Binding the edge of a sheet in a bacterial MPN domain protein

How do you hold on to a protein by the edge of a beta sheet? The exposed backbone offers hydrogen bonds, but the surface around it mixes greasy patches with charged side chains, and a partner has to accommodate all of these at once. That is the problem posed by our target, a bacterial MPN domain-containing protein, and we approach it with an 85-residue minibinder. Every structure and binding outcome here is computed, and none is measured.

Here is the target: MVAEGPEVVSYGSDAISPEAAYACLRPVLDDRPTEEFWVLLLDGRHRVLGLAQVTVGTLTASLVHPREVFGPAIRLGAAGLIVAHNHPSGDPEPSTEDLEVTRRLLEVGKLVGIPLLDHLVMGDGSFVSLRRRMGF

And here is the starting binder: LRPGQEVIVIVRKDGRPVFIYFPRLDENRTVVIEIKVPGDYEVEVFVGDPDKPRAKTSIKLPVAARVKLTLKGDKLTAEVTPLPQ

This is the structural model for those sequences.
Amino acid sequence: MVAEGPEVVSYGSDAISPEAAYACLRPVLDDRPTEEFWVLLLDGRHRVLGLAQVTVGTLTASLVHPREVFGPAIRLGAAGLIVAHNHPSGDPEPSTEDLEVTRRLLEVGKLVGIPLLDHLVMGDGSFVSLRRRMGF
Amino acid sequence: LRPGQEVIVIVRKDGRPVFIYFPRLDENRTVVIEIKVPGDYEVEVFVGDPDKPRAKTSIKLPVAARVKLTLKGDKLTAEVTPLPQ
């Protein structure tokens, strides 16, 4: 199955399921040669407000600071967020560092009132939902 | 405005935000973003005030592109370079 590179990212759609979130994130994360970290910003009905790129520079996903994730969410009035990053290797299996950053973002989300709803690790045509893997 | 200052770049399609970036200005008041989806967009830059853009411009991208945005006073200029295919 080949997802067409759509001329339009799916905005305003319900993105709460991992499969729906994956479809929204593929246009920005498919086939990237370097690791990128993105935030899918959601309103109170789980509709997509937009996709925000976190600048990772020389950082891995495990070193992303919560302020780089939640700053955008606060500024844009998001009610929740889903984060995603890619593994250029094509293997979506999460690292221990991916699990640690997820726990950290979950805790900060609780404190600021903007819950982290999922973390997708994106491979070549596949993904792992850390919500499903970790049970949150 | 000074080098390293964070700005908000909102890319809109048909009035709706589609991509958001939080880049930092370089010494030339320039930021660089990559837009991977072809399309016609309005690009807004916000400095400090999230409700009122400092400057905006329109771009037409027939292909995925690197977009270099330079802020000169209340004007925003965009230099578009196609991404390698």
């Amino acid at each position: 199955m080949v997802a067409e590179g759509p001329e339009v990212v799916s905005y305003g759609s319900d993105a709460i399921s991992p499969e729906a979130a994956y479809a929204c994130l593929r246009p920005v994360l498919d086939d990237r040669p370097t690791e990128e970290f993105w935030v899918l910003l959601l309103d109170g009905r789980h509709r997509v407000l937009g996709l925000a790129q976190v600048t990772v520079g020389t950082l891995t996903a495990s070193l992303v600071h919560p302020r780089e994730v939640f700053g955008p969410a606060i500024r844009l009035g998001a009610a929740g967020l889903i984060v995603a990053h890619n593994h250029p290797s094509g293997d979506p299996e999460p690292s221990t560092e991916d699990l640690e950053v997820t726990r950290r973002l979950l805790e900060v989300g609780k404190l600021v009132g903007i819950p982290l709803l999922d973390h997708l690790v994106m491979g070549d045509g596949s993904f792992v939902s850390l919500r499903r893997r970790m049970g949150f | 405005l000074r080098p390293g200052q964070e700005v908000i770049v909102i890319v809109r399609k048909d009035g709706r935000p589609v991509f958001i970036y939080f880049p930092r200005l370089d010494e030339n008041r320039t930021v660089v973003i990559e837009i991977k989806v072809p399309g016609d967009y309005e690009v807004e830059v916000f400095v400090g005030d999230p409700d009122k853009p400092r400057a905006k411009t329109s771009i037409k991208l027939p292909v995925a592109a690197r977009v270099k945005l330079t802020l000169k006073g209340d004007k925003l200029t965009a230099e578009v370079t196609p991404l390698p295919q």

In the starting model, the binder's second strand pairs with the backbone of target L51 and Q53. Each design is built on the best one so far, which we call the parent sequence.

We begin in the binder's first strand. The likely effect of I8M is that binding gets stronger. Isoleucine rests against target R75, while the more flexible methionine has no settled partner in this model. Elsewhere, binder E34 no longer lies near the like charge of target E36, which may ease repulsion, though the link is unclear. We keep I8M.

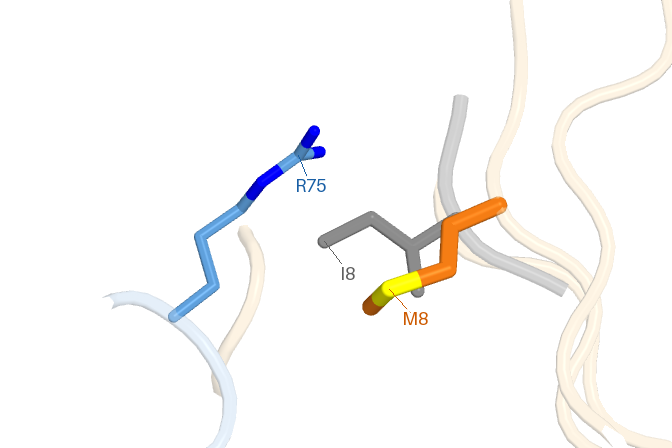
I8M beside target R75, with the old side chain in gray, the new one in orange and target residues in blue. In every panel, a dashed line is a polar contact in that particular model; the description keeps to bonds found in a majority of the models.

For this binder, F22L is predicted to hinder binding. In the loop after the second strand, phenylalanine lies against target P72 and R75. Leucine keeps P72, loses R75, and gains contact with target A52 and backbone bonds to L51 and Q53 as the binder shifts. Those gains apparently fail to compensate, so F22 stays.

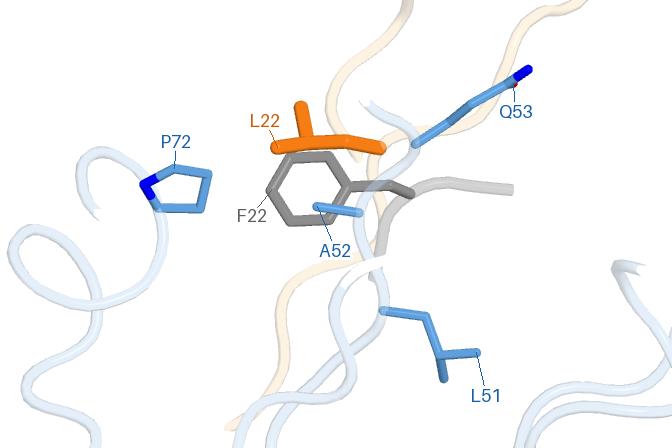
F22L with target L51, A52, Q53 and P72, the old binder overlaid on the new pose.

Computationally, the binder carrying P17A binds very unfavorably compared with the parent sequence. This second-strand proline only grazes target L49 and G50, yet without it the binder cannot be placed reliably. Perhaps its ring holds the backbone in a shape suited to pairing. We retain proline.

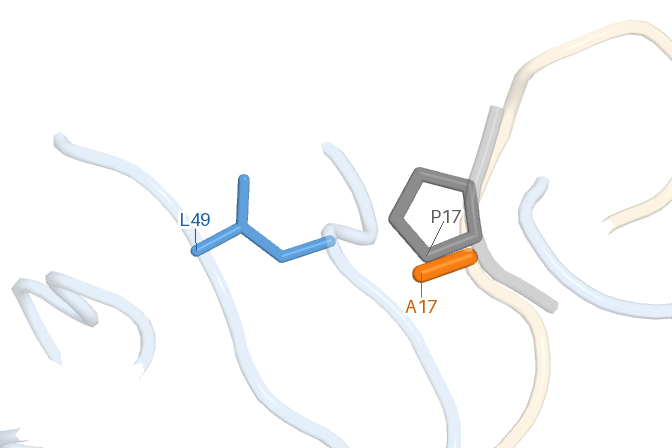
P17A near target L49, the variant overlaid on the earlier pose.

The Y21H variant, set against the parent sequence, is modelled as a far weaker binder. Tyrosine reaches from the second strand to target W38 and Q53. With the smaller, more polar histidine, no convincing arrangement emerges, suggesting that the broader ring matters. We discard the swap.

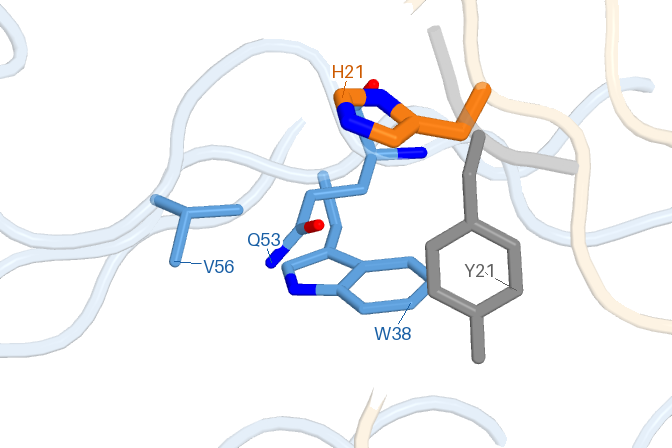
Y21H with target W38, Q53 and V56, the variant overlaid on the earlier pose.

In this binder, K36R is expected to boost binding. The loop lysine leans on target R32 despite their shared positive charge. Arginine does too, but it also hydrogen-bonds to the backbone of target V28 and forms a salt bridge with target E36. Its broad guanidinium group can serve several acceptors, which plausibly explains the gain. R36 joins the parent sequence.

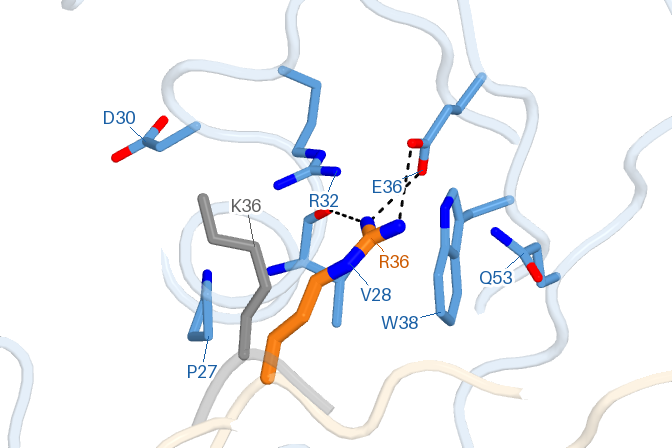
K36R among target residues including V28, R32 and E36.

Back on the second strand, V18A likely favors complex formation. Valine and alanine make the same backbone hydrogen bond to target L51, but neighboring binder F19 now also touches target P6. The strand may simply settle a little differently. We carry A18 forward.

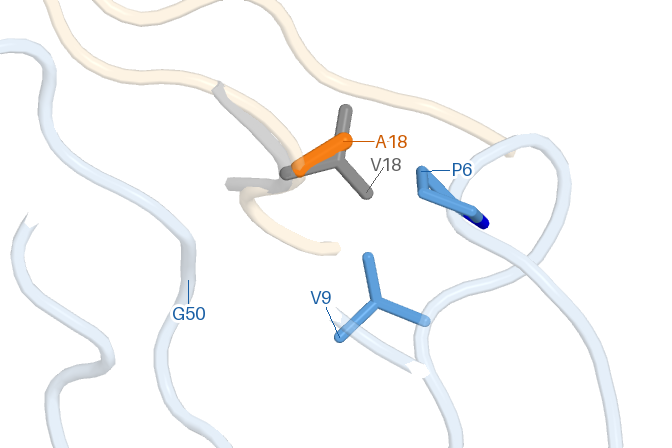
V18A with target P6, V9 and G50.

The likely effect of R36L is that binding gets much weaker. Leucine's side chain cannot reproduce the loop arginine's bonds to target V28 and E36. The binder adopts a different pose, with leucine against target R75 instead of R32, so those polar links may help fix its orientation. Arginine stays.

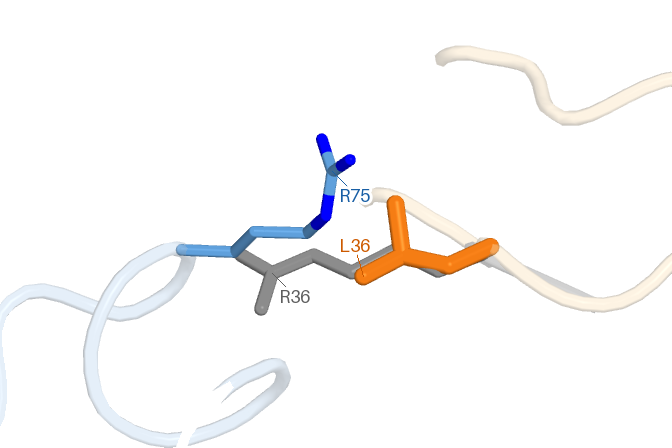
R36L beside target R75, the old binder overlaid on the new pose.

For this binder, M8L/I20V is predicted to hinder binding severely. On the first strand, position 8 trades target L76 for R75. On the second, valine keeps isoleucine's backbone bonds and its contact with target A52, but loses G50 and L76. The binder shifts, and its F19 leaves target P6. Poorer hydrophobic coverage is a reasonable explanation, though we cannot blame either swap alone. Neither is kept.

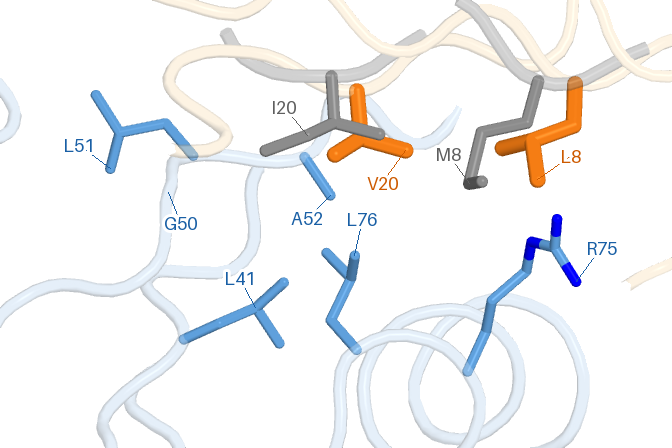
M8L/I20V with target L41, G50, L51, A52, R75 and L76.

Computationally, the binder carrying M8Y binds comparably to the parent sequence. Methionine here touches target L76, whereas tyrosine lies against target R75. One contact from the first strand seems to substitute for the other, and we stay with methionine.

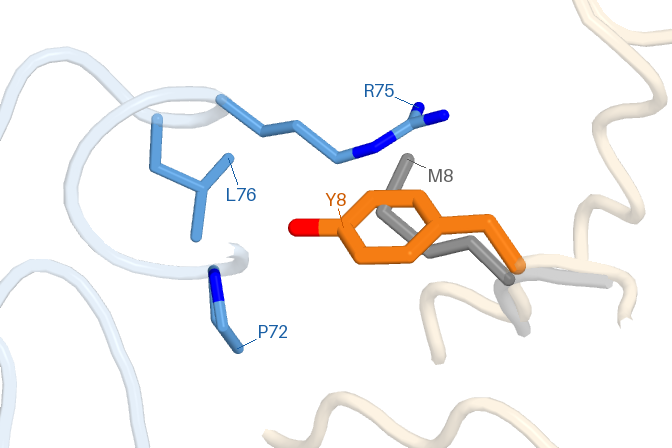
M8Y with target P72, R75 and L76.

The F22L/R29F variant, set against the parent sequence, is a stronger predicted binder. The loop leucine keeps target P72 and gives up R75, while position 29, on the third strand, has no lasting target contact before or after. These contacts do not explain the gain. F22L alone fared worse earlier, but the parent sequence has since changed, so we cannot assign the credit to R29F. Both swaps go forward.

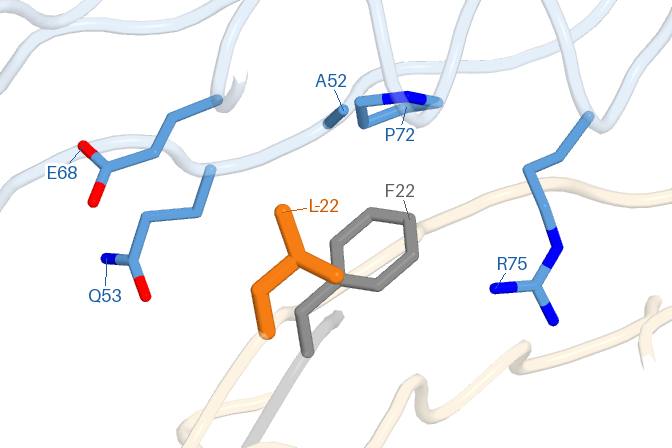
F22L with target A52, Q53, E68, P72 and R75.

In this binder, A18K does not appreciably alter modelled binding. The second strand's backbone bond to target L51 persists, as it can with quite different side chains. Binder F46 and P50 pick up contacts with target R75, without evident benefit. Alanine remains.

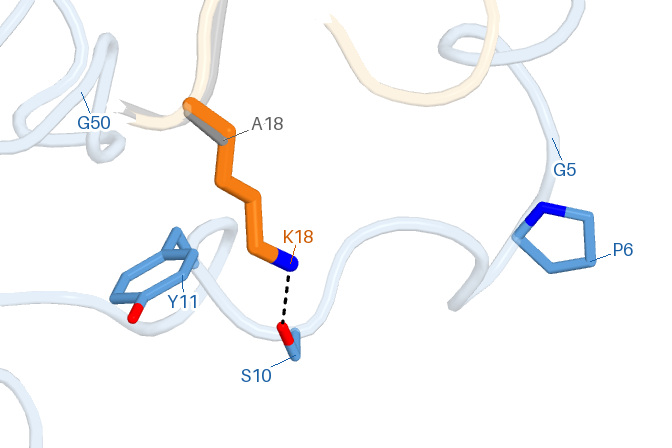
A18K with target G5, P6, S10, Y11 and G50.

R36Y likely leaves complex formation about unchanged. Tyrosine gives up the loop arginine's salt bridge and its bond to the target backbone, but it hydrogen-bonds to target E36 and nestles against V28, R32 and W38. Binder V37 gains contact with target P27, while binder E34 loses its salt bridge to target R32. A neutral group that reaches E36 can apparently do the job too. The parent sequence keeps arginine.

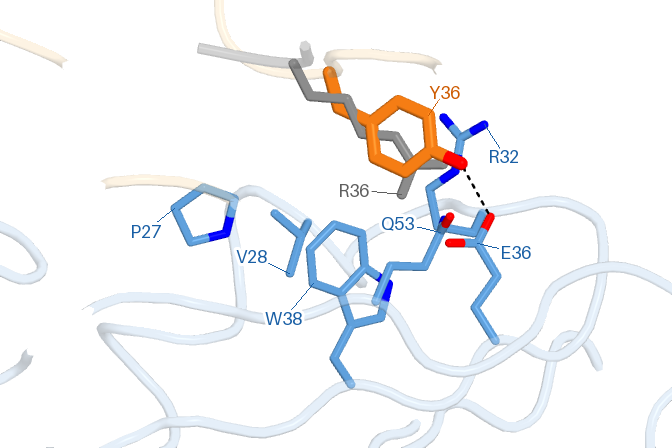
R36Y with target P27, V28, R32, E36, W38 and Q53.

On the fourth strand, the likely effect of Y41S is that binding gets much weaker. Tyrosine merely brushes target E4, and serine finds no stable partner. The binder shifts, its E6 and R24 forming salt bridges with target R75 and E68 respectively, while its R36 stops resting on target V28. The lost direct contact seems too small to explain this, so the ring may support the binder's own fold. We keep tyrosine.

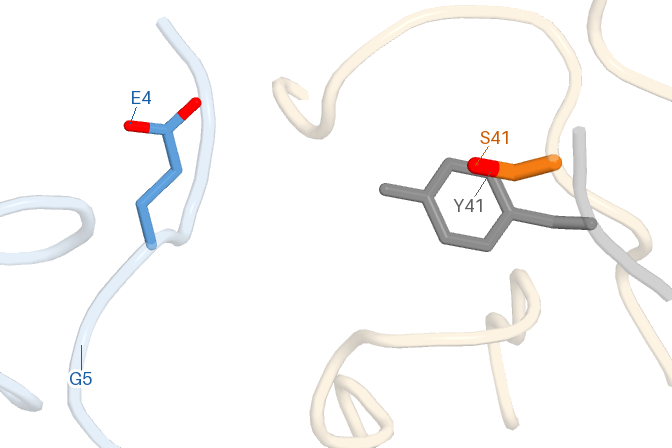
Y41S near target E4 and G5.

Now Y21H returns, on the updated parent sequence. For this binder, it is again predicted to hinder binding greatly. Tyrosine sits snugly against target W38 and Q53, whereas histidine hardly reaches them, supporting the idea that this strand position needs a larger ring. The swap is dropped.

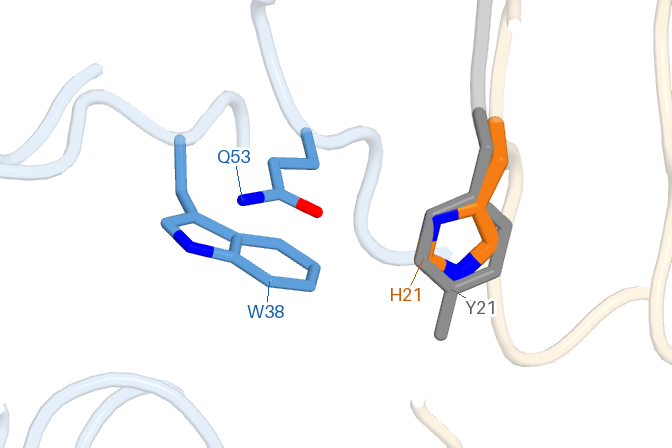
Y21H with target W38 and Q53.

Computationally, the binder carrying Y21F binds about as well as the parent sequence. Phenylalanine preserves the contacts with target W38 and Q53, and binder F46 and P50 gain contacts with target R75. We can infer that the six-membered ring matters more than the hydroxyl. With no clear gain, tyrosine stays.

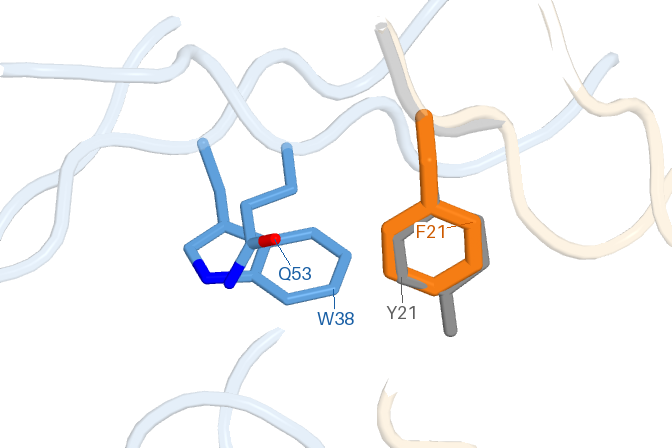
Y21F with target W38 and Q53.

F19N likely disfavors complex formation, and strongly. From the second strand, phenylalanine covers target V28 and L51. With the small, polar asparagine, the binder has no dependable placement, presumably because that greasy patch loses its partner. We retain phenylalanine.

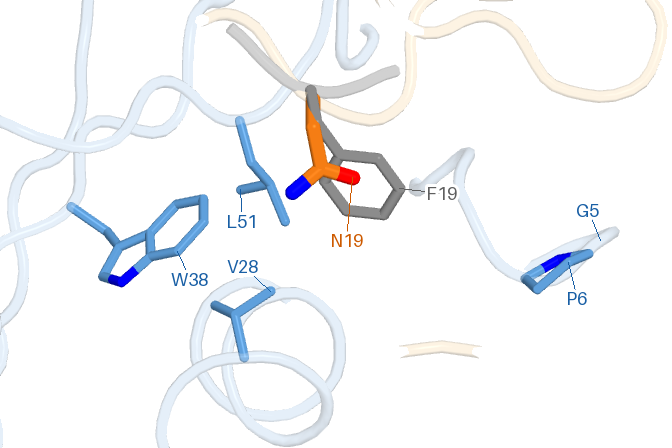
F19N with target G5, P6, V28, W38 and L51.

The best design overall therefore carries I8M/V18A/F22L/R29F/K36R. It is predicted to bind far better than the start, and its interface is modelled with confidence.

Here is its sequence: LRPGQEVMVIVRKDGRPAFIYLPRLDENFTVVIEIRVPGDYEVEVFVGDPDKPRAKTSIKLPVAARVKLTLKGDKLTAEVTPLPQ

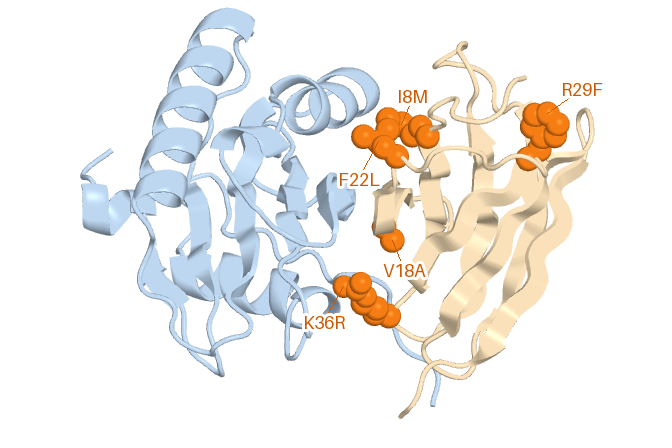
The whole final complex, with the target in pale blue, the binder in pale orange and side chains that differ from the start as orange spheres.

So what does this target want? The predictions favor a binder strand paired with target L51 and Q53 and lined with substantial hydrophobic side chains. Binder F19 covers target V28 and L51, binder I20 meets target G50, A52 and L76, and tyrosine or phenylalanine at binder position 21 lies against target W38. Beside that strand, they favor a long side chain at binder position 36 that can bond to target E36, either arginine or tyrosine.

Other binder positions allow more choice: alanine or lysine at 18, and methionine or tyrosine at 8. Leucine at 22 is supported only alongside F29 in the later background. The predictions argue against small polar residues at 19 or 21, leucine at 36, and the M8L/I20V pair. They also favor keeping binder P17 and Y41, a reminder that a residue with little target contact can still be costly to replace.